Side-chain replacements in a minibinder against a bacterial peptidase

The starting design was a helical minibinder of 65 residues, set against a peptidase from the Terrabacteria group, or possibly one domain of it.

Target sequence: MRMYLSSFRLGEHPDRLVALLGGVGGAGAGGVPIAVIANAIDDRPAEVRAACVGSEFVALRELGLRPTEVDLRTFFDRPHGEVAAVLARFPAVWVRGGNVFLLRDALARSGADGVLVDRLRRDAVVYGGYSAGACVLAPDLRGLERCDDADAVTEVYGRPVRWDGLGVLDHAVVPHVDSPDHPESALLAEVVADYRARGVPHRTLRDGQVLLVDGERTTVV

Starting design: KKRRELKKFASTKKKWNFLQEAAEIWEALNMTPEELEKLVYKFGAPYYSEKELDKIIKILLKSKK

All structures and binding changes described here were computed from predicted interfaces, and none was measured.

The binder's second helix supplied most of the contacts. At one end, its K13 paired with target D148 and E184, and its W16 lay against target P183. Farther along, its E21 and E24 met target arginines R44, R9 and R96, while its I25, A28 and the loop residue L29 rested on the target helix spanning A51 to V58. From the first helix, binder R4 and K7 reached the target loop around D181. From the third, binder K42 and F43 met the patch around target E47.

1. Carrying L29->F, the binder was predicted to be weaker than the starting design, which remained the reference, meaning the best design so far. Both side chains lay against target A51 and G54, and binder A10 gained a contact with target P183. These contacts did not explain the decline.

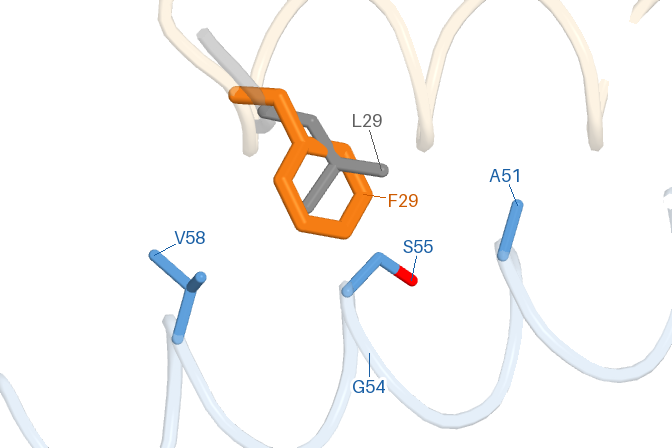
L29->F beside target A51, G54, S55 and V58, with the old side chain gray, the new one orange and target residues blue. These views use one predicted model apiece and draw its polar contacts as dashes; the text goes by what most predictions agree on, which may be fewer bonds.

2. Engineered into the reference, A28->G greatly loosened predicted binding. The alanine had fitted against target S55 and V58, and the candidate could not be placed reliably. Glycine lacks the methyl group and favors helices less, so both packing and the second helix may have suffered.

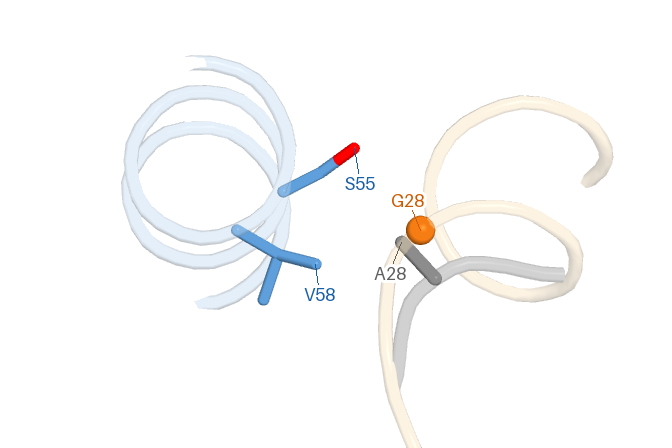
A28->G beside target S55 and V58.

3. The computed interface for K7->Y was better than that of the reference. Lysine had touched target P183 and hydrogen-bonded to the backbone of P180. Tyrosine lay along the target loop from P180 to P183 and bonded to the backbone of D181 and H182. A broad ring with a polar tip probably suited this mix of prolines and accessible backbone. The candidate became the reference.

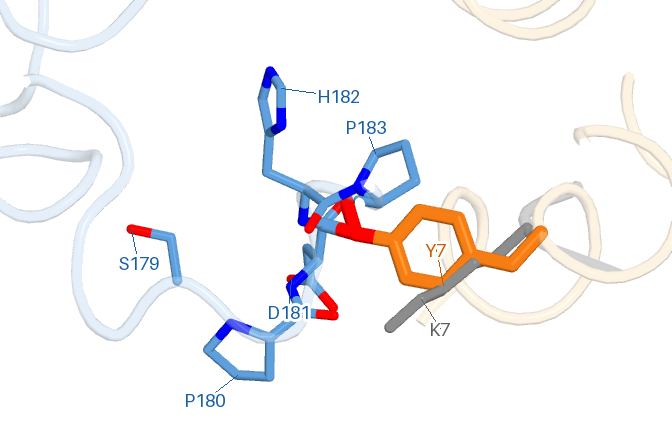
K7->Y beside the target stretch from S179 to P183.

4. The binder with R4->I + E27->M + A28->G was expected to bind far less avidly than the reference. Isoleucine gave up the salt bridge to target D181, and glycine only grazed target S55, where alanine had rested. Binder position 27 had no lasting contact in either form. The glycine was a plausible cause, given candidate 2, although the lost charge pair may also have counted.

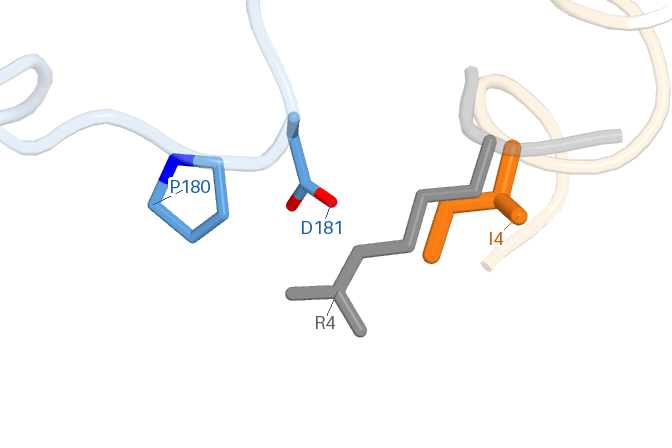
R4->I beside target P180 and D181.

5. With Y7->V + E24->K + L29->F, the binder was modelled as much weaker than the reference, and no dependable arrangement emerged. Valine removed the ring that had lain along target P180 to P183. Lysine put a positive charge where binder E24 had met target R9 and R96, which suggested repulsion, but the three effects could not be separated.

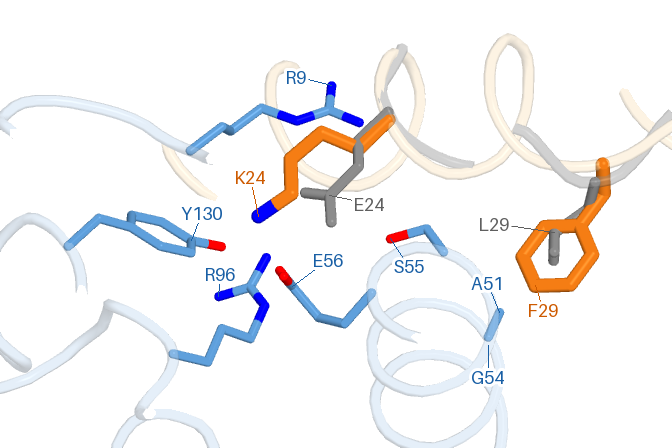
E24->K + L29->F laid onto the reference pose, near target R9, A51, G54, S55 and R96.

6. Introduced together, R4->K + Y7->M + L29->T sharply loosened computed binding. Lysine kept the charge but scarcely reached target D181. Methionine touched target D181 and P183 without tyrosine's backbone hydrogen bonds, and the shorter threonine lost hold of target A51 and G54. Binder E24 also parted from target S55. Losses at both ends of the interface probably added up.

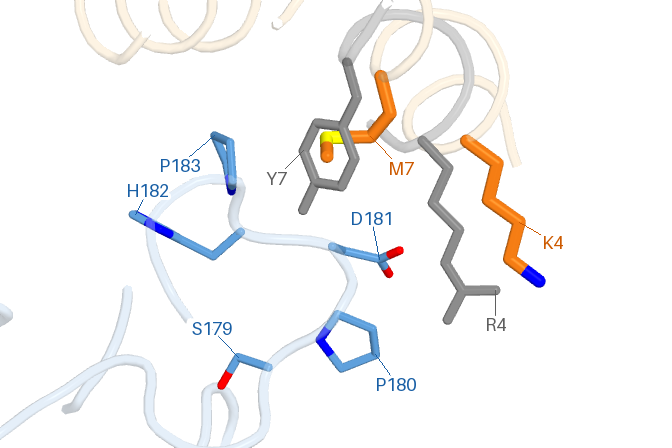
Y7->M + R4->K beside target S179 to P183.

7. For K13->R, the predicted interface was about equal to that of the reference. Arginine reproduced lysine's salt bridges to target D148 and E184 and its hydrogen bond to the backbone of C147. This acidic site appeared to accept either long, positive side chain. The reference kept lysine.

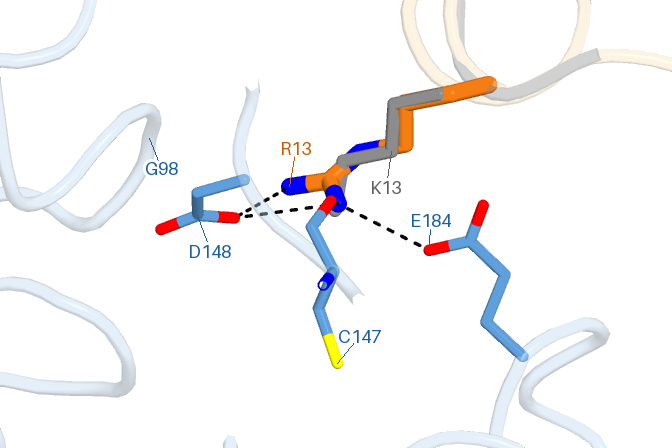
K13->R among target G98, C147, D148 and E184.

8. The binder with L29->F, now alongside Y7, was expected to bind about as avidly as the reference. Once again the ring met the same target residues as leucine, A51 and G54. The extra bulk had brought no evident benefit in either background, and leucine stayed.

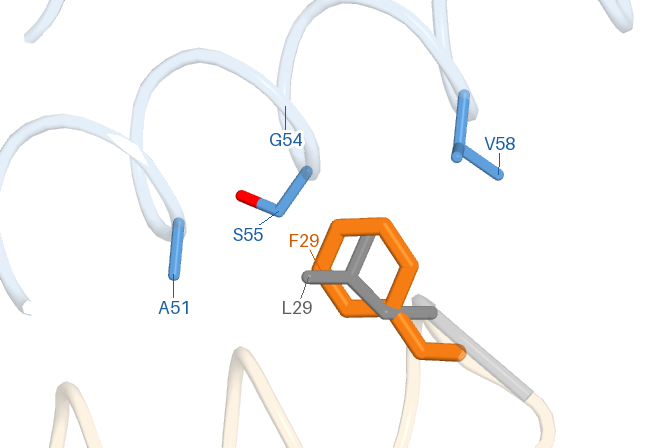
L29->F near target A51, G54, S55 and V58.

9. Carrying R4->Q + K13->R + L39->F, the binder was predicted to be stronger than the reference. Glutamine exchanged the salt bridge to target D181 for a hydrogen bond, and arginine added a bond to the backbone of target G98. In the third helix, phenylalanine reached target V48, whereas leucine had made no lasting contact. Elsewhere, binder E21 gained a salt bridge to target R96, and binder E24 left target S55. The new nonpolar contact may have helped, since K13->R alone had been neutral, but no single replacement could be credited. All three passed into the new reference.

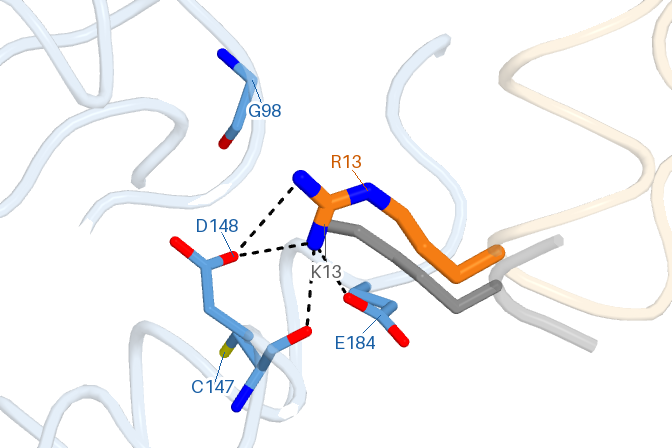
K13->R beside target G98, C147, D148 and E184.

10. Built into that reference, Y7->L + W16->S + F39->I greatly weakened modelled binding and left the binder's placement uncertain. Three aromatic side chains went at once: Y7 had covered target D181 and P183, W16 had met target F8, H182 and P183, and F39 had touched target V48. Their combined loss presumably removed too much packing surface.

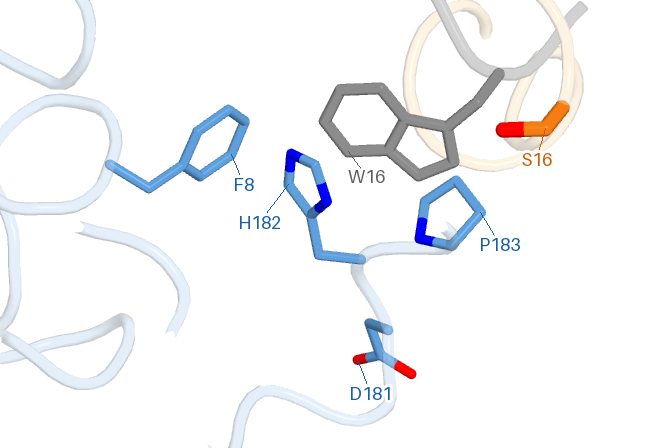
W16->S laid onto the reference pose, near target F8, D181, H182 and P183.

11. The predicted interface for W16->V + K42->L + F43->Y was far worse than that of the reference, with no trustworthy geometry. Besides losing the tryptophan, the candidate lacked the charge that had paired with target E47. It also added a hydroxyl to the ring that had sat against target P45, E47 and V48. Any of these changes could have contributed.

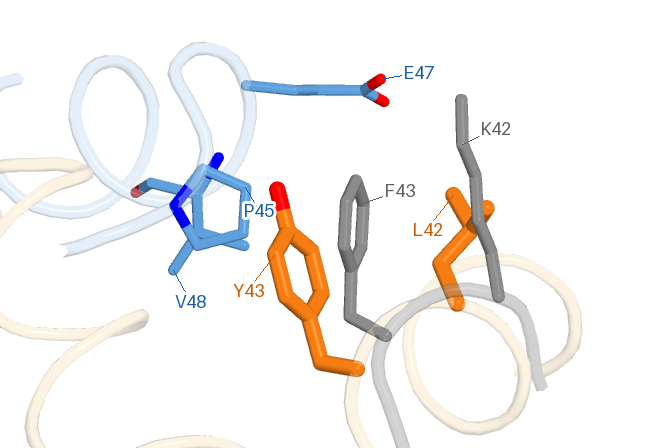
F43->Y + K42->L laid onto the reference pose, near target P45, E47 and V48.

12. The binder with W16->H + E21->Y + E24->Y was expected to bind much less avidly than the reference, and it found no convincing position. Binder E21 had paired with target R44 and R96, and binder E24 with target R9. Bulky, neutral tyrosines could not supply those salt bridges, a likely cost, although the histidine's share remained unknown.

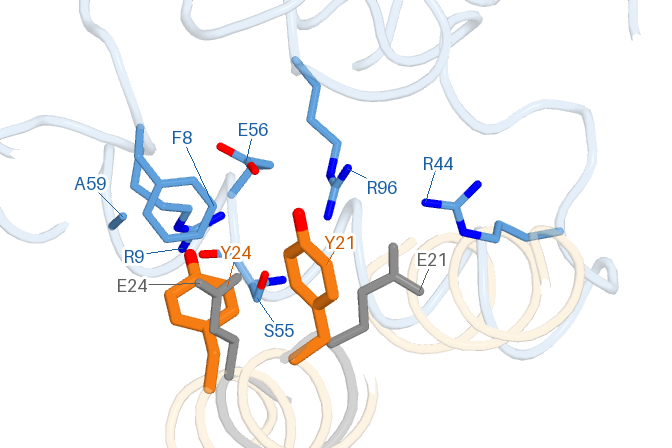
E21->Y + E24->Y laid onto the reference pose, near target R9, R44, S55 and R96.

13. Bearing R13->N + L29->H + F39->M, the binder was computed to be far weaker than the reference. The short, neutral asparagine lost the acidic site at target D148 and E184, and methionine lost target V48. Binder N17 left target R44, and binder E21 lost its bridge to target R96. Histidine kept leucine's contacts and added hydrogen bonds to target S55 and the A51 backbone, apparently without offsetting the losses.

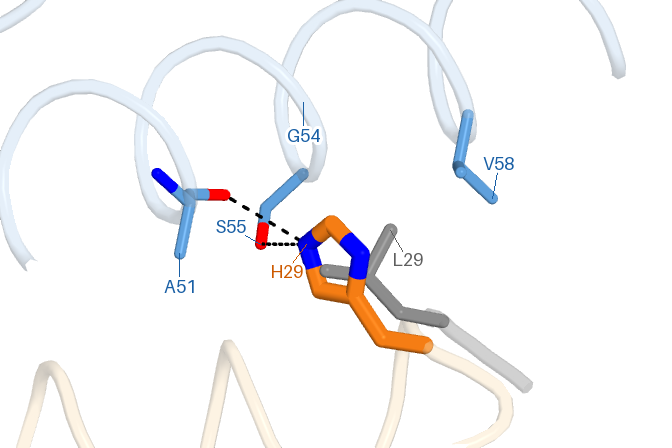
L29->H beside target A51, G54, S55 and V58.

14. Placed in the reference, W16->F + L29->Y + F39->L loosened predicted binding severely, and the complex could not be modelled with confidence. Phenylalanine lacked the ring NH with which tryptophan could bond to the backbone of target D181. Leucine at binder position 39 had earlier made no lasting contact, and tyrosine brought more bulk to position 29. Which change mattered most was unresolved.

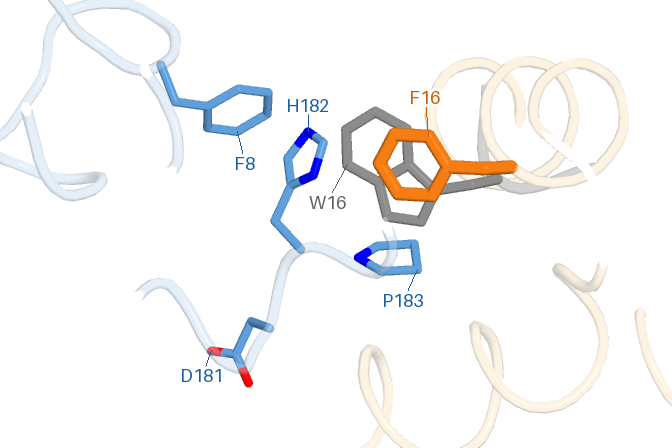
W16->F beside target F8, D181, H182 and P183.

15. For Q4->S + R13->K + L29->A, the computed interface was worse than that of the reference. Serine hardly reached target D181, and alanine fell short of target A51 and G54. Lysine kept both salt bridges but lost the bond to target G98. Shorter reach at all three positions offered a reasonable explanation.

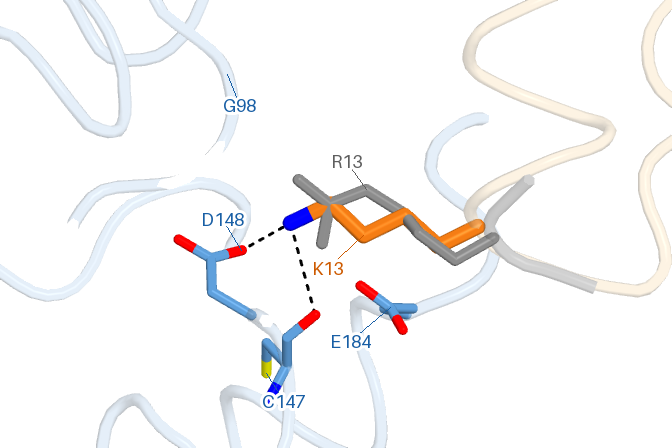
R13->K among target G98, C147, D148 and E184.

16. The binder with W16->S + E21->D + L61->I was expected to bind about as avidly as the reference, which was retained. Serine touched only target P183. Aspartate kept the bridge to target R44, lost that to R96, and lay against target V48 and C52. Binder position 61, in the fourth helix, stayed out of steady contact. Binder E24 lost its bridge to target R9, but binder K1, Q4 and R13 gained contacts with target D181, P180 and R146, respectively, which may have compensated. The tryptophan was thus dispensable in this setting, so the earlier declines could not be assigned to its removal alone.

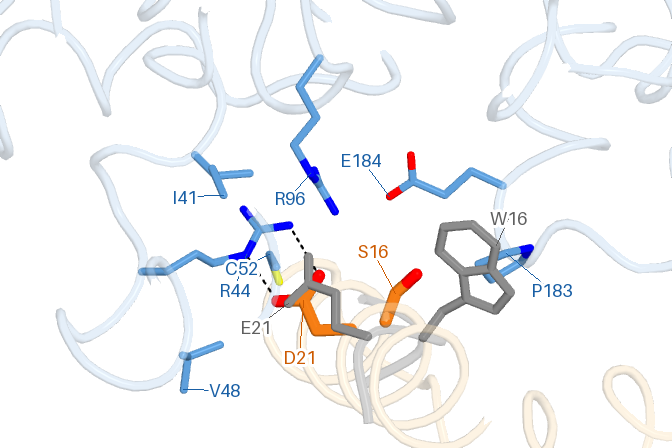
E21->D + W16->S near target R44, V48, C52, R96 and P183.

The best design overall was candidate 9, which differed from the start by R4->Q + K7->Y + K13->R + L39->F. Its predicted binding was far better than that of the starting design, and its interface was modelled with confidence.

Final design: KKRQELYKFASTRKKWNFLQEAAEIWEALNMTPEELEKFVYKFGAPYYSEKELDKIIKILLKSKK

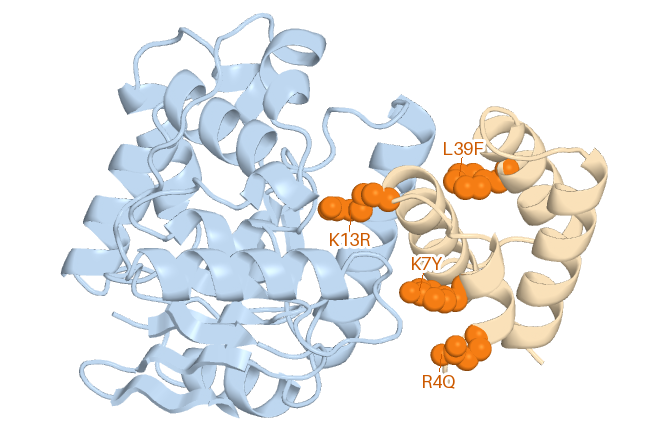
The final complex, with the target pale blue, the binder pale orange and the side chains that differ from the start as orange spheres.

Against this target, the predictions favored a helix with complementary charges: arginine or lysine at binder position 13 for target D148 and E184, and acids at positions 21 and 24 for target R44, R96 and R9. Tyrosine at binder position 7, against the loop bearing target D181 and P183, was the only gain traced to a single replacement. Nearby, the best design used glutamine at position 4 and tryptophan at 16, although serine served at 16 in one combination. Along the target helix, the predictions favored alanine at binder position 28, leucine at 29 and phenylalanine at 39 and 43, with binder K42 facing target E47. They argued directly against glycine at position 28. On the less certain evidence of combined replacements, they also disfavored removing or reversing the matched charges, shortening position 29 and stripping several aromatic side chains at once.